# Mutations in a nanobody designed against a helix-turn-helix protein

Target, a helix-turn-helix domain-containing protein from Alphaproteobacteria (possibly a single domain of it): MDGAVARAVKLINDGALDAESVVSLAMRLGISSRHLARLFERYVGATPRQLAKTLRVQRAKRLLDAGGRTMTDIAFQAGFGSLRRFNAAFAEFYGRAPSSLRAKKNRG

Starting binder, a 116-residue nanobody (VHH): EVQLVESGGGQVETGGSLRLSCQASGSISSIGRMAWFRQRPGKEREFVATIFSSDGYITYGSSVKGRFTISRDNAKSTVYLQMNSLKPEDTAVYYCYAKKDGLASWGQGTQVTVSS

Predicted starting complex, target first:
Amino acid sequence: MDGAVARAVKLINDGALDAESVVSLAMRLGISSRHLARLFERYVGATPRQLAKTLRVQRAKRLLDAGGRTMTDIAFQAGFGSLRRFNAAFAEFYGRAPSSLRAKKNRG
Amino acid sequence: EVQLVESGGGQVETGGSLRLSCQASGSISSIGRMAWFRQRPGKEREFVATIFSSDGYITYGSSVKGRFTISRDNAKSTVYLQMNSLKPEDTAVYYCYAKKDGLASWGQGTQVTVSS
Repeated sequence: MDGAVARAVKLINDGALDAESVVSLAMRLGISSRHLARLFERYVGATPRQLAKTLRVQRAKRLLDAGGRTMTDIAFQAGFGSLRRFNAAFAEFYGRAPSSLRAKKNRG
Repeated sequence: EVQLVESGGGQVETGGSLRLSCQASGSISSIGRMAWFRQRPGKEREFVATIFSSDGYITYGSSVKGRFTISRDNAKSTVYLQMNSLKPEDTAVYYCYAKKDGLASWGQGTQVTVSS
């Protein structure tokens, strides 16, 4: 994987696109936003924002599976800005609402 | 898991200064970003400042830029928020934030009250 792409993925995972634009991310990497877009197309197969969304949903699923958290806590710990956005993105990825995947009350 | 403990809040007059501290403990070796957020009365939690571990990059919310400074002491796993030229609208609960492996951890918050 290209060194710039690896650095971009790490920064996205650390929340760069939570706080700043793709243009700003590209500037931090020393490349144009167009060049970053080409690298992501080639090596990732998704845009930087799509990757950020995927990572948030995957983190949310892991938190959901671990149990012991409210849906609000899961959303914010996974990096979503609101419960509404969490529900929408989760349903898009998993075909069902987050609450429908949780066992009815922890059995035990 | 990361635990965050804020300190340094309190009451101060308009124009005054306060310094907030947040110490991270637990599994802290791979924290990628630390930040401050605040929640003003009747408002949603809003971004204040952040600092990234990998490149030291810093950014501020527009309402605090030029007045607040975030800094980090890597040896102590502590992040600071120096708040100068405080205004009544800076009155809020200030939350420390850490992002490790993509997951956010939040402190319990510390109250800052700026009187007229």

The site spans helices and loops of the target. In the starting complex, binder Arg33 in CDR1 hydrogen-bonds to the backbone of target Asp14 and forms a salt bridge with Asp18. In CDR2, Phe52 lies over the target's Asp14–Ala16 stretch and joins Asp55 and Tyr57 around target Arg28. CDR3 reaches target Asp14, Asp18, Arg59, Leu63 and Gln77.

All structures and binding outcomes here come from computer models, not measurements. Each round mutates the parent, meaning the best design so far. Numbering runs sequentially along each chain and follows no antibody scheme.

## Round 1: p.Lys99Arg/p.Leu103Ile

If p.Lys99Arg/p.Leu103Ile goes ahead, the parent is predicted to be far outperformed as a binder. In CDR3, Arg99 keeps the lysine's packing on target Asp14 and its salt bridge with Asp18, and adds a hydrogen bond to the backbone of Asn13. It also remains near the like charge of target Arg59. Binder Ile103 packs on target Arg59 and Leu63, as the leucine does.

The guanidinium group offers more hydrogen-bond donors than lysine's amine, which may explain the gain, but neither mutation is tested alone. Both are carried forward.

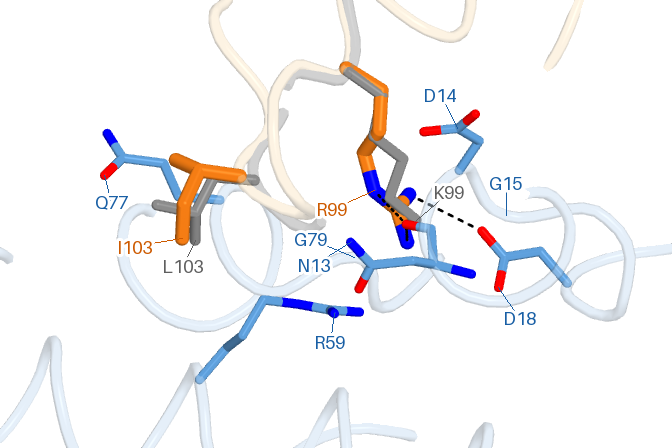
The p.Lys99Arg/p.Leu103Ile positions, with old side chains in gray, new ones in orange and target residues, including Asn13, Asp14, Asp18 and Arg59, in blue. Each close-up shows one of several predicted models, with close polar atoms joined by dashes; the discussion ignores those that don't recur across predictions.

## Round 2: p.Phe52Ala

The p.Phe52Ala variant is predicted to bind the target far worse. In the parent, the ring of CDR2 Phe52 rests against target Leu11, Asp14, Ala16 and Arg28. With alanine, the model finds no reliable placement for the binder, probably because a methyl group cannot cover that surface. The parent stays.

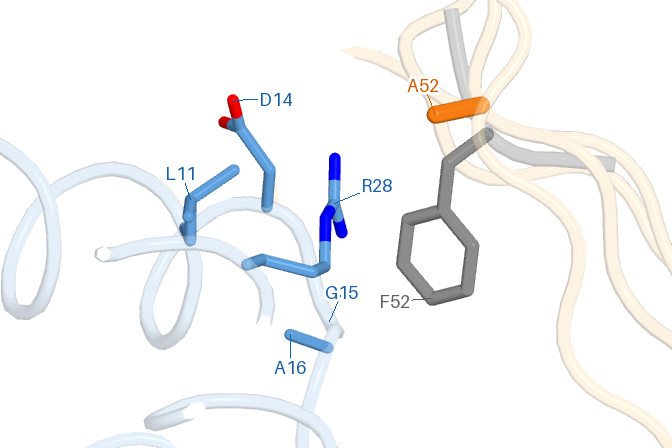
The p.Phe52Ala position with target Leu11, Asp14, Ala16 and Arg28.

## Round 3: p.Tyr57Val

The p.Tyr57Val mutation makes predicted binding weaker. CDR2 Tyr57 lies against target Glu20 and Arg28, whereas the shorter valine reaches only Arg28. Binder Thr59 gains a hydrogen bond to target Glu20, but binder Arg33 loses its hold on Asp14 and Asp18. Removing the ring appears to disturb the fit beyond the position itself, and the mutation is dropped.

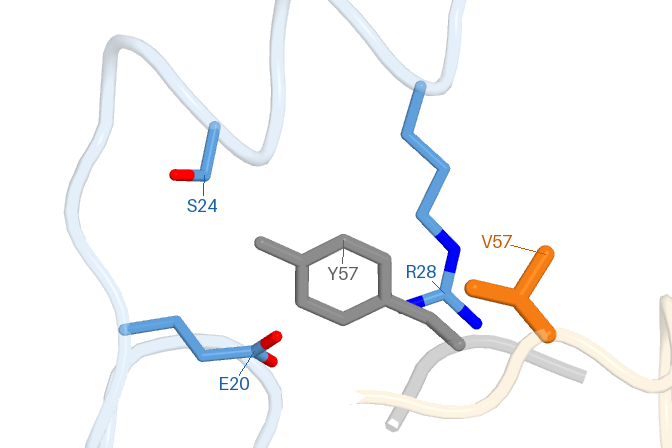
The p.Tyr57Val position with target Glu20, Ser24 and Arg28.

## Round 4: p.Phe52Leu

With p.Phe52Leu, the binder is expected to bind the target far less avidly. Leucine keeps the position hydrophobic, yet no dependable complex emerges. The pocket between target Leu11, Ala16 and Arg28 seems to need the size or flat face of a ring, so Phe52 remains.

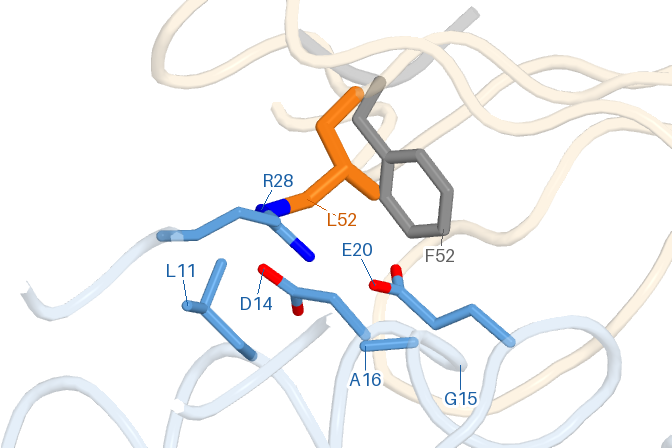
The p.Phe52Leu position with target Leu11, Asp14, Ala16 and Arg28.

## Round 5: p.Tyr57Phe/p.Gly102Thr

In terms of predicted binding, p.Tyr57Phe/p.Gly102Thr is a large step backward from the parent. There, binder Tyr57 contacts target Glu20 and Arg28, and the backbone of CDR3 Gly102 hydrogen-bonds to target Arg59. The variant's placement is too uncertain to assign contacts. Phenylalanine removes only a hydroxyl, while threonine adds a branched side chain where there is none. Threonine is thus the likelier cause, although this round cannot separate them. Neither is kept.

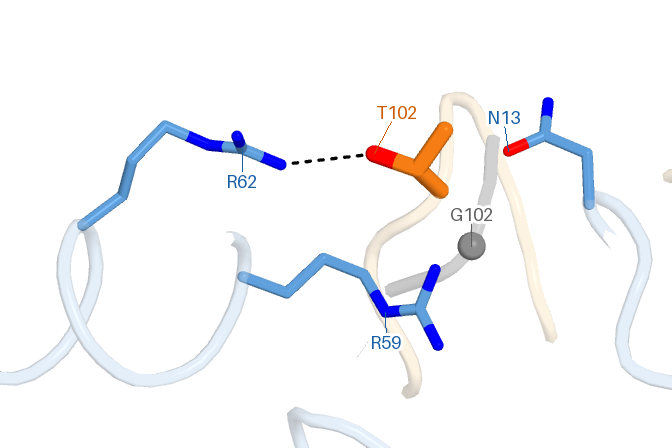
The p.Gly102Thr position with target Asn13, Arg59 and Arg62.

## Round 6: p.Asp55Ser/p.Arg99Asn

According to the prediction, p.Asp55Ser/p.Arg99Asn makes the binder far worse at holding the target, and it is discarded. In the parent, CDR2 Asp55 pairs with target Arg28 and CDR3 Arg99 with target Asp18. Both replacements are neutral and cannot form these salt bridges. No trustworthy pose results, and either loss could be responsible.

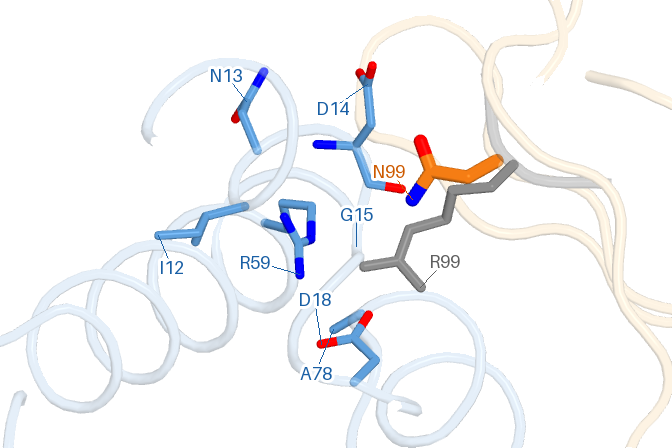
The p.Arg99Asn position with target Asn13, Asp14, Asp18 and Arg59.

## Round 7: p.Gly102Tyr

If p.Gly102Tyr goes ahead, the parent is expected to remain by far the better binder. Glycine brings the CDR3 backbone within hydrogen-bonding distance of target Arg59, while the tyrosine variant has no convincing docked position. This single mutation suggests that the loop needs glycine's small size or backbone freedom, which also fits round 5. Gly102 is retained.

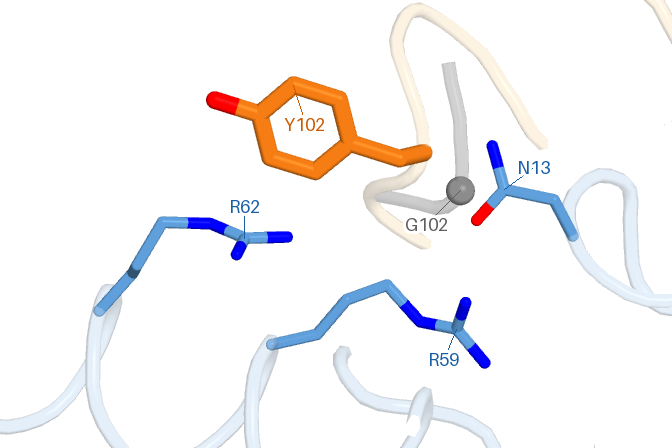
The p.Gly102Tyr position with target Asn13, Arg59 and Arg62.

## Round 8: p.Phe52Tyr/p.Ile103Leu

The p.Phe52Tyr/p.Ile103Leu variant binds the target worse, as modelled. Binder Tyr52 keeps target Leu11 and Arg28 but loses Asp14 and Ala16, and binder Leu103 keeps Leu63 but loses Arg59. Binder Arg33 also gives up its packing on target Asp14 and its salt bridge with Asp18.

New hydrogen bonds, from binder Thr59 to target Glu20 and from binder Tyr97 to target Asp18, do not compensate. The added hydroxyl may displace the ring at position 52, but the leucine may also contribute. Both mutations are dropped.

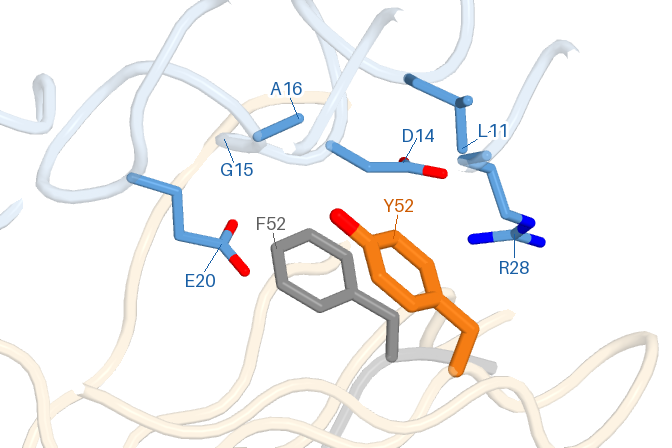
The p.Phe52Tyr position with target Leu11, Asp14, Ala16 and Arg28.

## Round 9: p.Phe52Tyr/p.Tyr57Arg

The p.Phe52Tyr/p.Tyr57Arg pair makes predicted binding much weaker. Binder Tyr52 now rests only on target Arg28. Binder Arg57 loses target Glu20 and sits against Arg28, where the like charges probably repel. Binder Arg33 no longer packs on target Asp14.

Elsewhere, binder Glu44 gains a hydrogen bond to target Ser82, and binder Thr59 bonds to and packs on target Glu20. These additions do not offset the losses, and the parent stands.

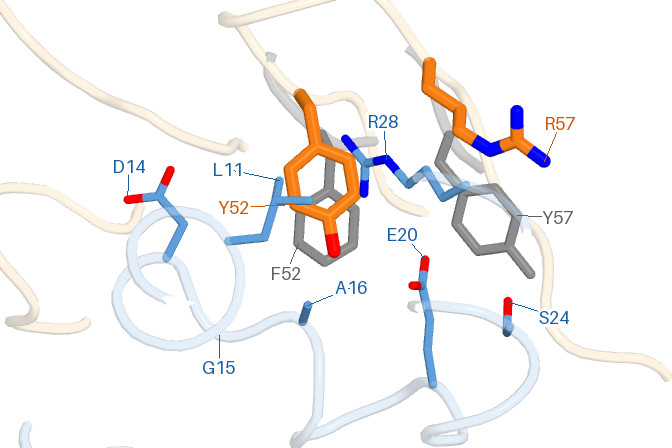
The p.Phe52Tyr/p.Tyr57Arg positions with target Leu11, Ala16, Glu20 and Arg28.

## Round 10: p.Arg99Leu/p.Ala104Ser

With p.Arg99Leu/p.Ala104Ser, the binder may well bind far less avidly, the prediction indicates, and no reliable complex forms. Leucine cannot reproduce the polar bonds from binder Arg99 to target Asn13 and Asp18. In the parent, CDR3 Ala104 packs on target Gln77 and shares a backbone hydrogen bond with it. Serine could in principle keep that bond, so losing arginine is the more plausible cause, though it is not isolated. Neither mutation is kept.

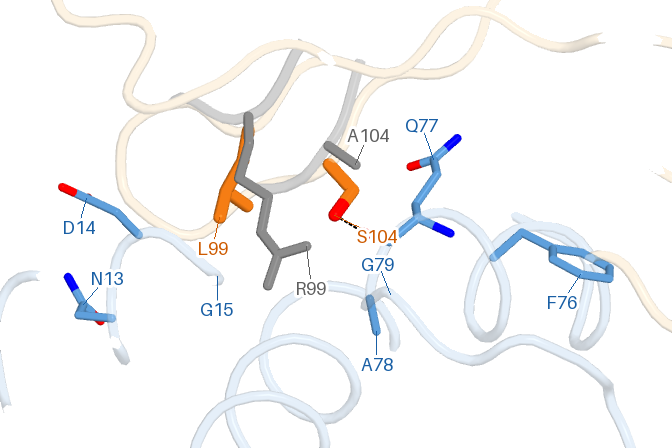
The p.Arg99Leu/p.Ala104Ser positions with target Asn13, Asp14, Phe76 and Gln77.

## Round 11: p.Phe52Leu/p.Arg99Phe

In terms of computed binding, p.Phe52Leu/p.Arg99Phe is a long step backward, with no credible pose. Binder position 52 loses its ring, and position 99 loses the charge that pairs with target Asp18. Because Leu52 alone has the same outcome, this round says little about Phe99. The parent is unchanged.

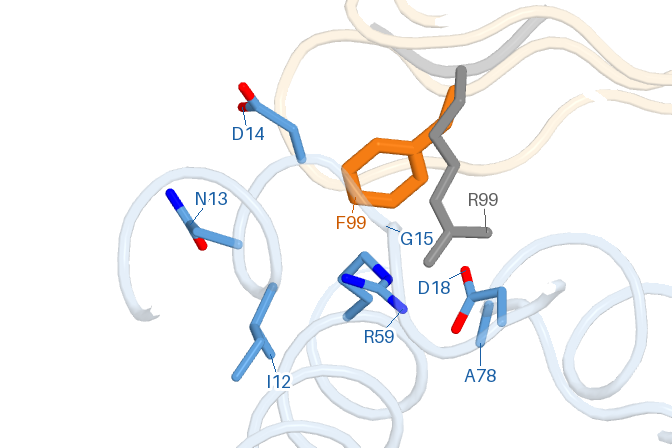
The p.Arg99Phe position with target Asn13, Asp14, Asp18 and Arg59.

## Round 12: p.Arg99Phe/p.Ile103Phe

According to the prediction, p.Arg99Phe/p.Ile103Phe leaves the binder much worse at holding the target, and its placement is unresolved. Binder Phe99 offers neither charge nor a side-chain hydrogen-bond donor to target Asp18 and Asn13. Binder Phe103 may be too bulky for the space isoleucine fills against target Arg59 and Leu63. The effects cannot be separated, and both mutations are set aside.

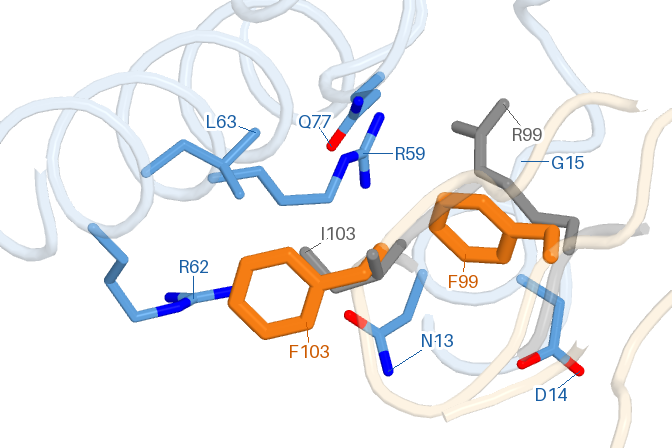
The p.Arg99Phe/p.Ile103Phe positions with target Asn13, Asp14, Arg59 and Leu63.

## Round 13: p.Ser54Val/p.Arg99Lys

If p.Ser54Val/p.Arg99Lys goes ahead, the parent is predicted to remain much the better binder, so it stays. CDR2 Ser54 only grazes target Lys10 and Leu11, and valine adds bulk there. Lysine keeps the charge at binder position 99, but in the starting design it lacks arginine's bond to target Asn13. That design does dock with Lys99, so the reversion alone may not explain why this variant has no reliable pose.

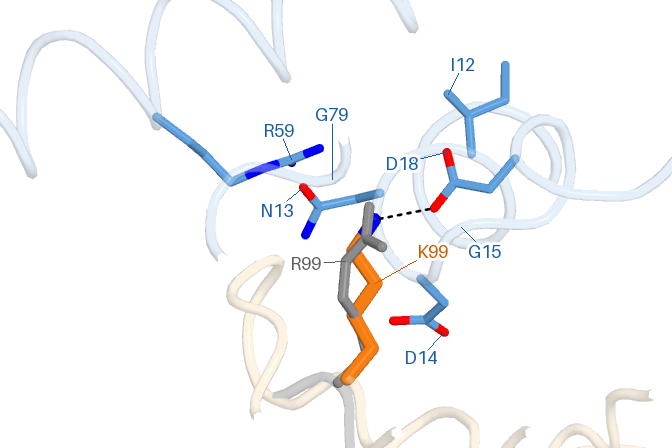
The p.Arg99Lys position with target Asn13, Asp14, Asp18 and Arg59.

## Round 14: p.Tyr57Phe/p.Thr59Ser

The p.Tyr57Phe/p.Thr59Ser variant is predicted to bind the target better. Binder Phe57 preserves the packing on target Glu20 and Arg28, so the tyrosine hydroxyl appears dispensable. This further implicates Thr102 in round 5. In CDR2, Ser59 hydrogen-bonds to target Glu20, which the parent's threonine only brushes.

Thr59 makes such a bond in rounds 3, 8 and 9, but there it comes with losses elsewhere. Here the bond is added to an intact interface, a plausible source of the gain, although neither mutation is isolated. Both are carried forward.

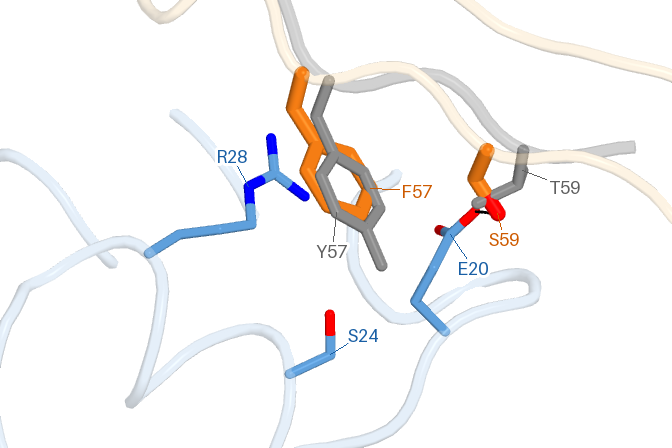
The p.Tyr57Phe/p.Thr59Ser positions with target Glu20, Ser24 and Arg28.

## Round 15: p.Ser30Gly

The p.Ser30Gly mutation leaves predicted binding about the same. Neither serine nor glycine at this CDR1 position makes a lasting contact with the target, which fits the neutral result. The parent keeps Ser30.

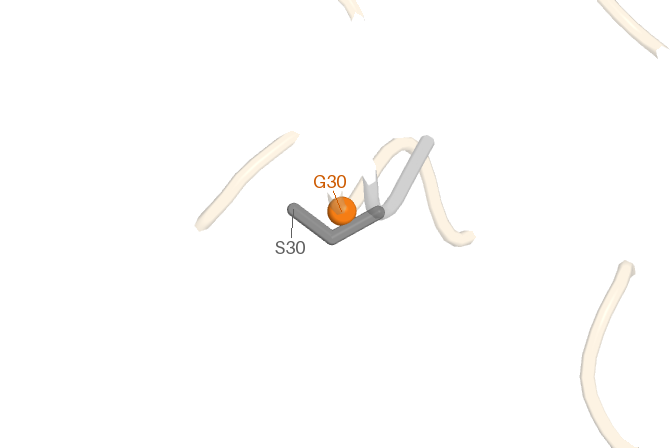
The p.Ser30Gly position, with no target residue close enough to be drawn.

## Round 16: p.Tyr97Thr

With p.Tyr97Thr, the binder is expected to bind the target far more avidly. Tyr97, at the base of CDR3, only skims target Asp18, and threonine makes no steady target contact. Elsewhere, binder framework Glu44 gains a salt bridge with target Arg85. Local contacts do not explain the gain, though removing the large ring may let the nanobody settle more closely. The mutation is kept.

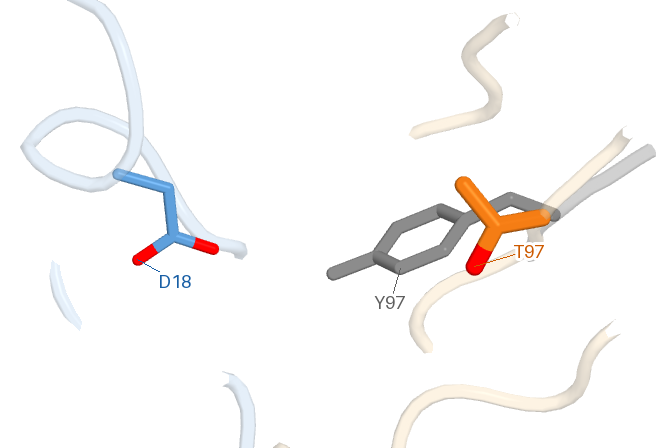
The p.Tyr97Thr position with target Asp18.

## The final design

The best design overall carries p.Tyr57Phe/p.Thr59Ser/p.Tyr97Thr/p.Lys99Arg/p.Leu103Ile. It is predicted to bind far better than the starting nanobody, and its interface is modelled with confidence.

Final sequence: EVQLVESGGGQVETGGSLRLSCQASGSISSIGRMAWFRQRPGKEREFVATIFSSDGFISYGSSVKGRFTISRDNAKSTVYLQMNSLKPEDTAVYYCTARKDGIASWGQGTQVTVSS

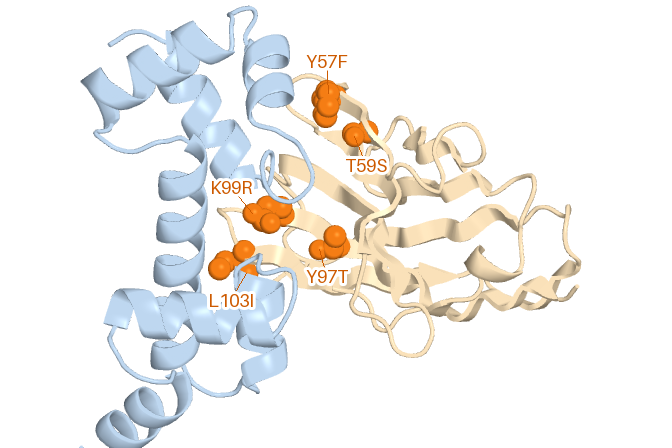
The whole final complex, with the target in pale blue, the binder in pale orange and side chains that differ from the start as orange spheres.

## What the target wants from a binder

The predictions favor positive charge against the target's Asn13–Asp18 stretch, supplied by binder Arg33 and Arg99. Around target Arg28, they favor phenylalanine at binder position 52, an aromatic ring at 57 and, less certainly, an acid at 55. Binder Ser59 offers a small hydrogen-bond donor to target Glu20.

In CDR3, the favored residues are Gly102 beside target Arg59, aliphatic Ile103 against Arg59 and Leu63, and Ala104 against Gln77. Threonine is preferred to tyrosine at binder position 97. The framework completes the modelled interface, with Glu44 paired to target Arg85, Arg45 and Trp106 on target Phe76, and Phe47 on target Ala19, though none of these is mutated.

Single mutations argue against removing the ring at binder position 52 or 57 and against bulk at 102. Paired mutations give less direct warnings against tyrosine at 52, a neutral residue at 99 and positive charge beside target Arg28. In these models, new hydrogen bonds do not make up for losing the central packing or the contacts of binder Arg33.